The target is the phosphonate C-P lyase system protein PhnH from Hyphomicrobiales.

Target sequence: MESAILEGAFAAPVFDSQAAFRAILAALAEPGTAHRLPASAPPAPLSPTAGSIALSLCDHETPVAIDPAFRAAAPWITFHTGAPVTDDRTAARFAFLSGLDTIPPGFGVGDDLYPDRSATLVAPIRLEGRRMTLSGPGIDGTRTIAASFTDAFLDGWAANRALFPRGLDLILVDEISGAVLALPRTTEVTCTSR

Starting nanobody, numbered sequentially along the chain: QVQLQESGGGLVQPGGSLRLSCAASGFTFSKYSLNWVRQAPGEGREWVSSITAGGGTTYYADSVKGRFTIARDNVKNTLYLLMDSLKSDDTAVYYCARKDKDPRLGRPPYFSWGQGTQVTVSS

The predicted pose of the binder on its target:
Amino acid sequence: MESAILEGAFAAPVFDSQAAFRAILAALAEPGTAHRLPASAPPAPLSPTAGSIALSLCDHETPVAIDPAFRAAAPWITFHTGAPVTDDRTAARFAFLSGLDTIPPGFGVGDDLYPDRSATLVAPIRLEGRRMTLSGPGIDGTRTIAASFTDAFLDGWAANRALFPRGLDLILVDEISGAVLALPRTTEVTCTSR
Amino acid sequence: QVQLQESGGGLVQPGGSLRLSCAASGFTFSKYSLNWVRQAPGEGREWVSSITAGGGTTYYADSVKGRFTIARDNVKNTLYLLMDSLKSDDTAVYYCARKDKDPRLGRPPYFSWGQGTQVTVSS
Repeated sequence: MESAILEGAFAAPVFDSQAAFRAILAALAEPGTAHRLPASAPPAPLSPTAGSIALSLCDHETPVAIDPAFRAAAPWITFHTGAPVTDDRTAARFAFLSGLDTIPPGFGVGDDLYPDRSATLVAPIRLEGRRMTLSGPGIDGTRTIAASFTDAFLDGWAANRALFPRGLDLILVDEISGAVLALPRTTEVTCTSR
Repeated sequence: QVQLQESGGGLVQPGGSLRLSCAASGFTFSKYSLNWVRQAPGEGREWVSSITAGGGTTYYADSVKGRFTIARDNVKNTLYLLMDSLKSDDTAVYYCARKDKDPRLGRPPYFSWGQGTQVTVSS
């Protein structure tokens, strides 16, 4: 445990952090496109890809919430990023979730003056299952992906989109393949088989 | 620039106590998480403890839980490690460290380290 805390960050920190950051920006710019990040090795069960997202995006100014399953990774995140880990969802700028059956409540969605003062949720999915149709900024027409979204998630995401310009953004990780994709608050998701 | 200076090390008998200090300057101390890391002779570095910027959360290596206490004084810009019930295995150079920001944000991507203070636990 203790030696794992000092270890598991990027193998080539300068190059890997730049590559990870560019991939995350590309995912946000073109929602629903799949990207790969350089791997990290955080304490299990936080995934290598989720760890790389933390290393790239979190710092001492960004409080981080984590689901209880990831409590072993809390000192790793704070050590390698400087980020405070918090139980206060309203303060979190990033959250690392162990599932996405629904959009969890309590995270900040911003306000009318500062809609960007909101959380980005990092959550697992599988890029398999029902066909989803994506549309919105960064998508020419529509984009189709296969994803394991539940109906409860889809309903919550539609409600989140209705908050625009406020809302949450998502970074989604297929923990089997390591693929990363993003759903900014402006991206509409509908299920063609519903 | 970022400066970290450890002090308070020394020779102590097993079961004894020491307090290490790390005086910090060159940055807004209260905004950063801080860390203690140690290195025993001939071994790699071992994480010891971390404390969040506000001081509200502390983390400890299993090997030191219940014996060591990390604390910070954001008025004096000083990090502390209070060590009790010291064992020979605690013999090491102790460093304080602060995480630097990602280089694309204009800062080095690694850690700023102090020069270390020697703790020797010996009868």

All structures here are computed models, and all binding outcomes are predictions drawn from them rather than measurements.

Does N35W with D102Q leave the binder better or worse off than the starting sequence? Far worse, by prediction. The binder's Asn35, in CDR1, rests against target Phe79, while its Asp102, in CDR3, has no lasting contact. The candidate finds no reliable binding position. Tryptophan may crowd Phe79, but the two edits cannot be judged separately.

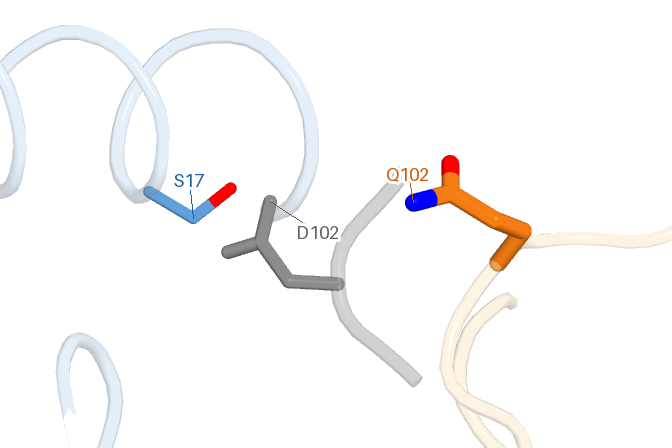
D102Q overlaid on the earlier pose, with the old side chain gray, the new one orange and target Ser17 blue. Dashes in these pictures mark polar contacts in a single prediction; a bond that most other predictions lack is treated as absent in the text.

How about Y59I: good idea or bad idea for binding? Bad idea; predicted binding drops sharply. The binder's Tyr59, in CDR2, lies against Ala74 and Pro75 on a target helix, and with isoleucine no convincing complex forms. A shorter, branched side chain probably cannot replace the ring's broad face.

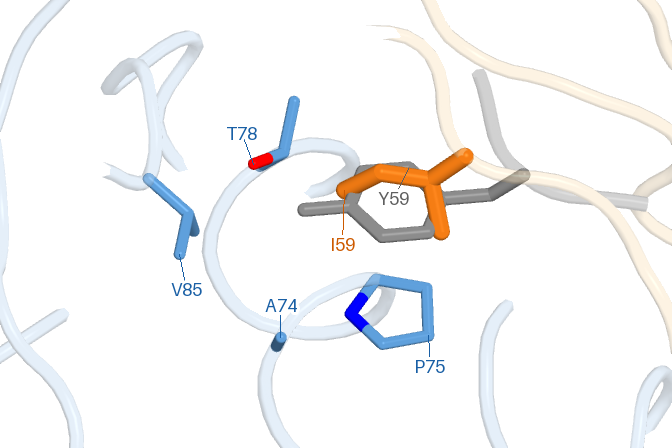
Y59I beside target Ala74, Pro75, Thr78 and Val85.

Suppose we drop F111Y from the panel. Would we miss a better binder? No, it should bind far worse. The binder's Phe111, in CDR3, meets target Phe79, and adding one hydroxyl leaves the binder's placement uncertain. This greasy contact may have little tolerance for a polar tip.

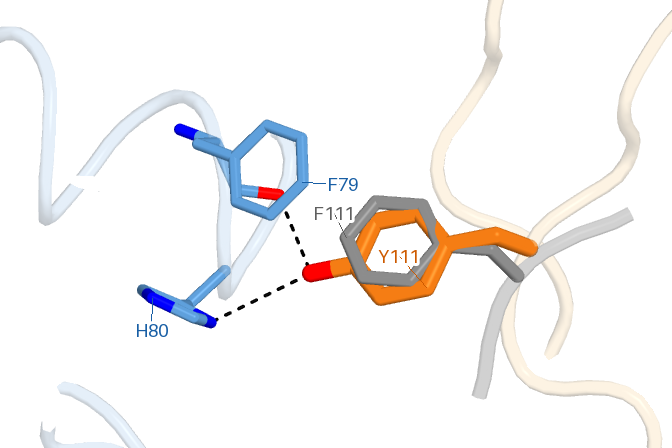
F111Y beside target Phe79 and His80.

Might K31Y with Y59I be expected to bind more poorly? Yes, much more poorly. The binder's Lys31, in CDR1, only grazes target His60, whereas its Tyr59 covers target Ala74 and Pro75. No dependable pose emerges, and Y59I alone is enough to do that.

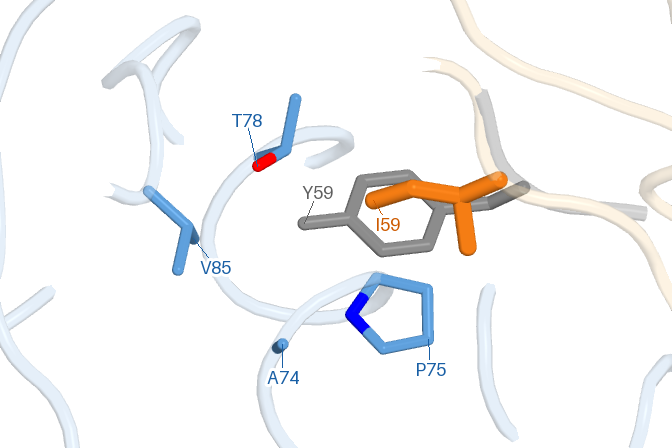
The Y59I edit of this pair, with target Ala74 and Pro75.

Would Y59P bind better or worse than the starting sequence? Far worse, the model says, with no clear pose. Proline also removes the ring that meets target Ala74 and Pro75, and it may distort the binder's backbone besides.

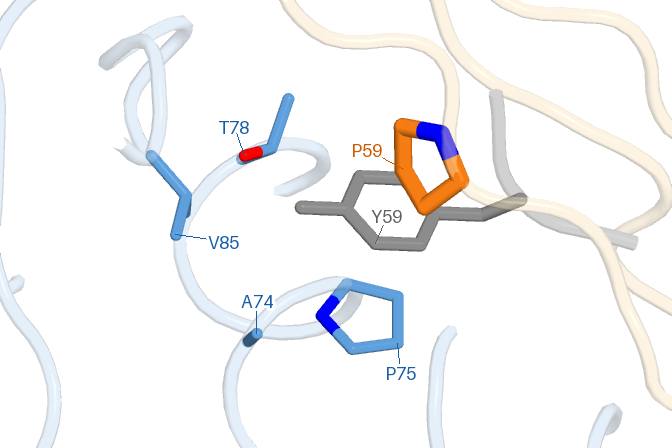
Y59P beside target Ala74, Pro75, Thr78 and Val85.

Tell me, does S50I with R104W help or hurt? It is predicted to hurt badly. The binder's Ser50, in CDR2, brushes target Phe79, and its Arg104, in CDR3, leans on target Phe21. The candidate cannot be placed with confidence, perhaps because one or both sites lack room for the new shapes.

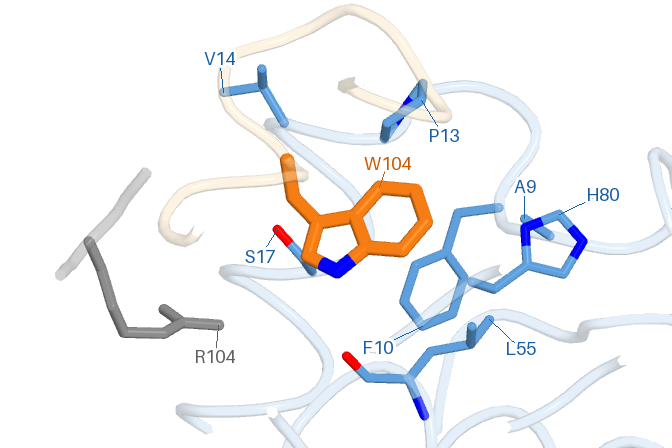
R104W overlaid on the earlier pose, near target Pro13, Val14 and Ser17.

Is Y59I with K101H a good idea or a bad one? A bad one; computed binding falls steeply. The binder gives up both the ring against target Ala74 and Pro75 and the CDR3 lysine against target Asp59, and no settled pose remains. Whatever histidine does alone, it does not rescue Y59I.

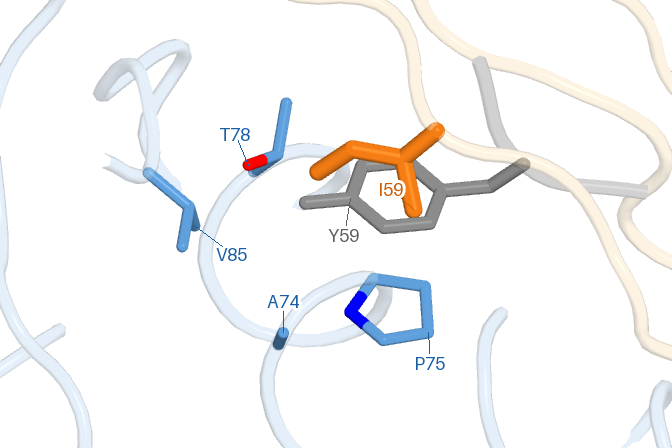
Y59I from this candidate, with target Ala74, Pro75 and Thr78.

Would skipping S33R with T52L cost us a better binder? No, expected binding declines severely. The binder's Ser33, in CDR1, hydrogen-bonds to the backbone of target Gly82, and its Thr52, in CDR2, touches target Pro84. The candidate has no trustworthy pose. Arginine may be too long for such a close approach, though leucine could share the blame.

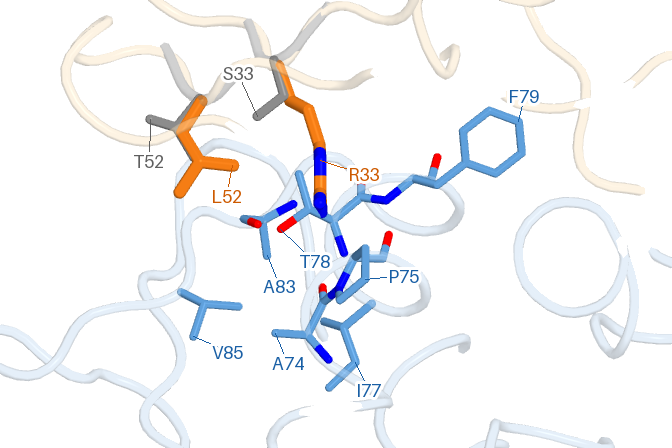
S33R and T52L overlaid on the earlier pose, near target Thr78, Ala83 and Val85.

Might G55E weaken binding? No, it should bind far better. Neither glycine nor glutamate at this CDR2 position holds a steady contact with the target. Elsewhere, binder Tyr32 gains a hydrogen bond to target His60, and binder Asp62 loses a backbone hydrogen bond to target Glu2. These contacts do not readily explain so large a gain. This candidate becomes the parent sequence, on which further edits are made.

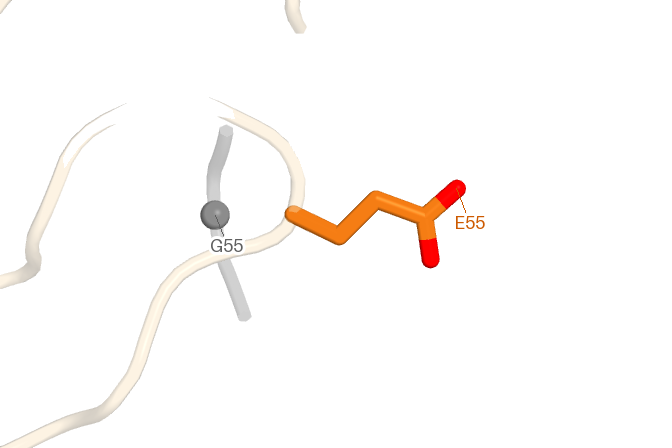
G55E, with no target residue close enough to be drawn.

Would T57I with D102S bind better or worse than the parent sequence? Better, by prediction, and both edits carry forward. The binder's Thr57, in CDR2, has no regular partner, but isoleucine reaches target Val85, a natural hydrophobic pairing. Binder Thr52 also meets Val85, and binder Glu55 now hydrogen-bonds to target Thr86, although framework residues Val37 and Trp47 lose touch with target Phe79. Binder position 102 has no steady contact before or after, so the CDR2 packing is a plausible cause, but neither edit is tested alone.

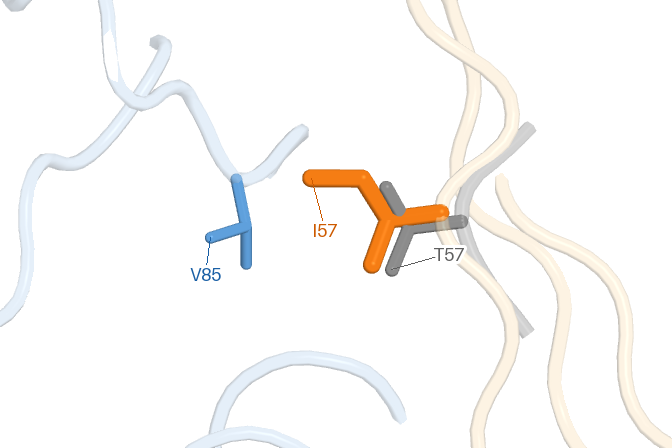
T57I beside target Val85.

Does K101G with Y110S leave binding better or worse? Better in the model, so both join the parent sequence. Neither CDR3 residue steadily touches the target beforehand; afterward, Gly101 just skims target Asp59 and Ser110 remains unengaged. Nearby, binder Pro103 gains target Ser17, binder Arg104 forms a backbone-to-backbone hydrogen bond with target Ser56, and binder Pro109 leaves target Val14. Binder Val37 also regains target Phe79. The smaller residues may let the loop settle more favorably.

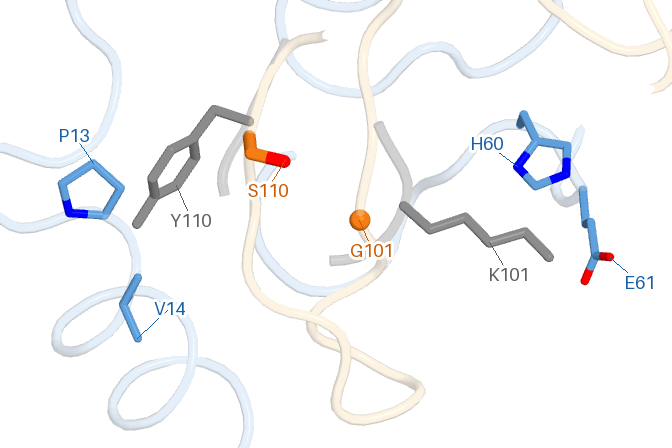
K101G and Y110S with target Pro13, Val14, His60 and Glu61.

Now S50F with P103Y: good idea or bad? Bad; predicted affinity plunges. Binder Ser50 only brushes target Thr78, whereas phenylalanine presses on Thr78 and Phe79. Binder Pro103 meets target Ser17 and Ser56, whereas tyrosine spreads over Ala9, Phe10, Pro13, Ser17 and Leu55. But the binder shifts, so its Ser33 loses the hydrogen bond to target Gly82 and its Asn35 leaves target Phe79. The new packing apparently cannot repay what it displaces.

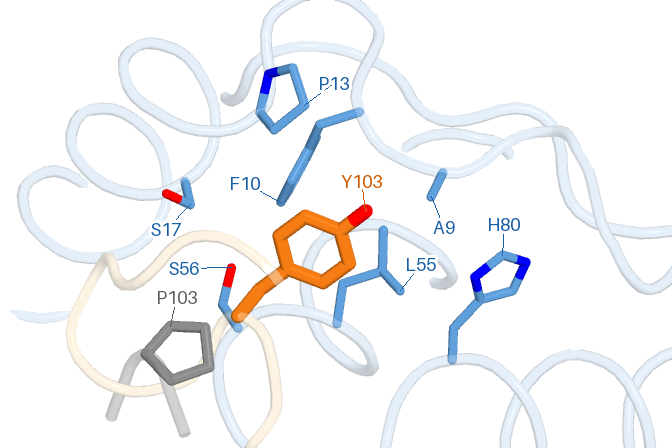
P103Y among target Ala9, Phe10, Pro13, Ser17 and Leu55.

If we set S102R aside, do we lose a better binder? No, it should bind about the same, and it is not kept. In this parent sequence, Ser102 already hydrogen-bonds to target Asp59. Arginine makes a salt bridge there and hydrogen-bonds to the backbone of target Ser56 and Leu57. Binder Val37, Pro103 and Pro109 lose some packing, however, which may cancel the benefit.

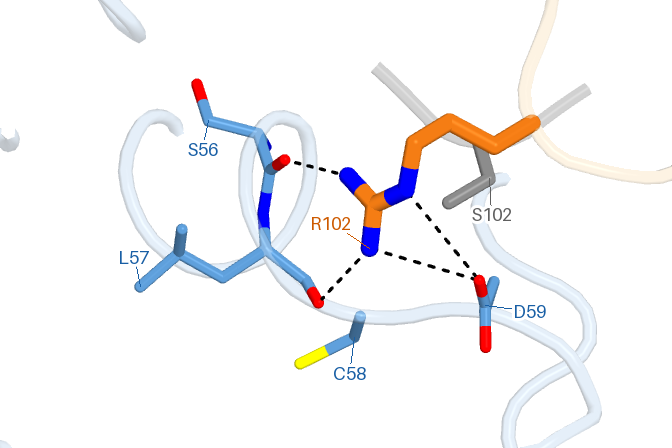
S102R beside target Ser56, Leu57, Cys58 and Asp59.

Might K31S be expected to bind more poorly? No, binding should be similar, and the parent sequence stands. Lysine and serine both make only glancing contact with target His60, so little seems to depend on this side chain.

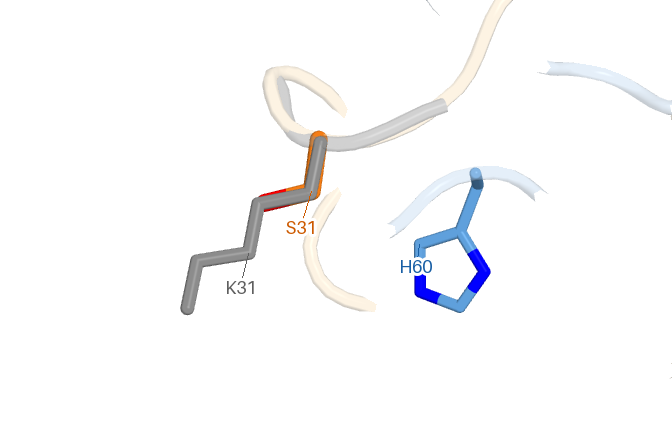
K31S beside target His60.

Would F111M bind better or worse than the parent sequence? Neither; the prediction is about the same, and Phe111 stays. Methionine lies against target Phe79 just as phenylalanine does. Taken with F111Y, this suggests that being nonpolar matters more here than having a ring.

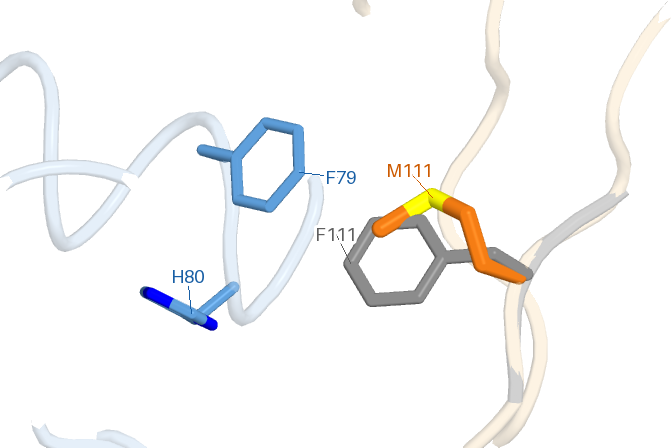
F111M beside target Phe79 and His80.

Tell me, does K99R strengthen or weaken binding? Neither; computed binding looks about equal, so lysine remains. At this CDR3 position, both residues hydrogen-bond to the backbone of target His80 and lie along His80 and Thr81, though arginine misses Gly82. Either long, positive side chain seems to serve.

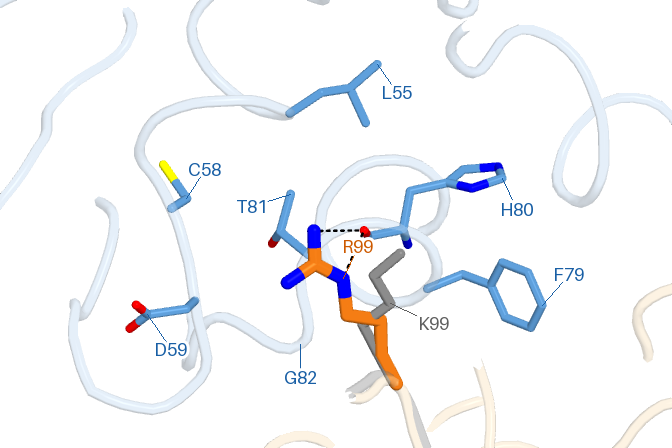
K99R near target His80, Thr81 and Gly82.

And S33D with R104E: good idea or bad? Bad; modelled binding drops drastically, with no credible pose. Binder Ser33 bonds to the backbone of target Gly82, while binder Arg104 lies against target Phe21 and Leu57, bonds to the backbone of Ser56 and Leu57, and forms a salt bridge with Asp59. Glutamate would likely repel that aspartate, and an acid may suit the Gly82 backbone poorly, but neither effect is isolated.

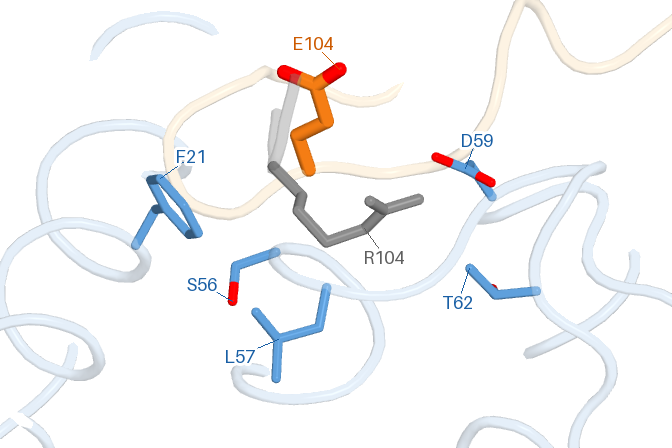
R104E overlaid on the earlier pose, near target Phe21, Leu57 and Asp59.

The best design overall carries G55E, T57I, K101G, D102S and Y110S. It is predicted to bind far better than the start, with a confidently modelled interface.

Final sequence: QVQLQESGGGLVQPGGSLRLSCAASGFTFSKYSLNWVRQAPGEGREWVSSITAGEGITYYADSVKGRFTIARDNVKNTLYLLMDSLKSDDTAVYYCARKDGSPRLGRPPSFSWGQGTQVTVSS

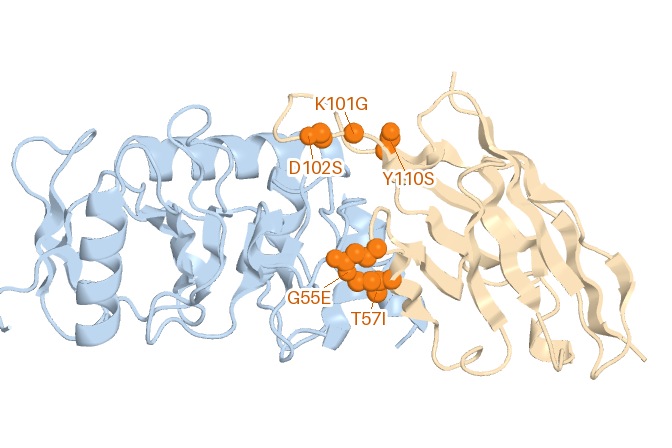
The final complex, with the target pale blue, the binder pale orange and side chains that differ from the start as orange spheres.

So what does this target want from a binder? Against its helices, the predictions favor an aromatic Tyr59 on target Ala74 and Pro75, and a nonpolar phenylalanine or methionine at binder position 111, joining Asn35 and Val37 around target Phe79. They favor hydrogen bonds to the target's backbone, from a small Ser33 to target Gly82 and from lysine or arginine at position 99 to target His80. In CDR2, they favor Glu55 by target Thr86 and a hydrophobic Ile57 on target Val85. In CDR3, they favor small residues at 101 and 110, with Ser102 and a positive Arg104 facing target Asp59, although much of this evidence comes from paired edits.

The predictions argue most clearly against replacing the binder's Tyr59 with isoleucine or proline, or adding a hydroxyl at position 111. Less directly, they warn against bulk at binder positions 33, 35 and 50, and against acids at 33 and 104. Extra contacts appear to help only when the binder keeps its main anchors in place.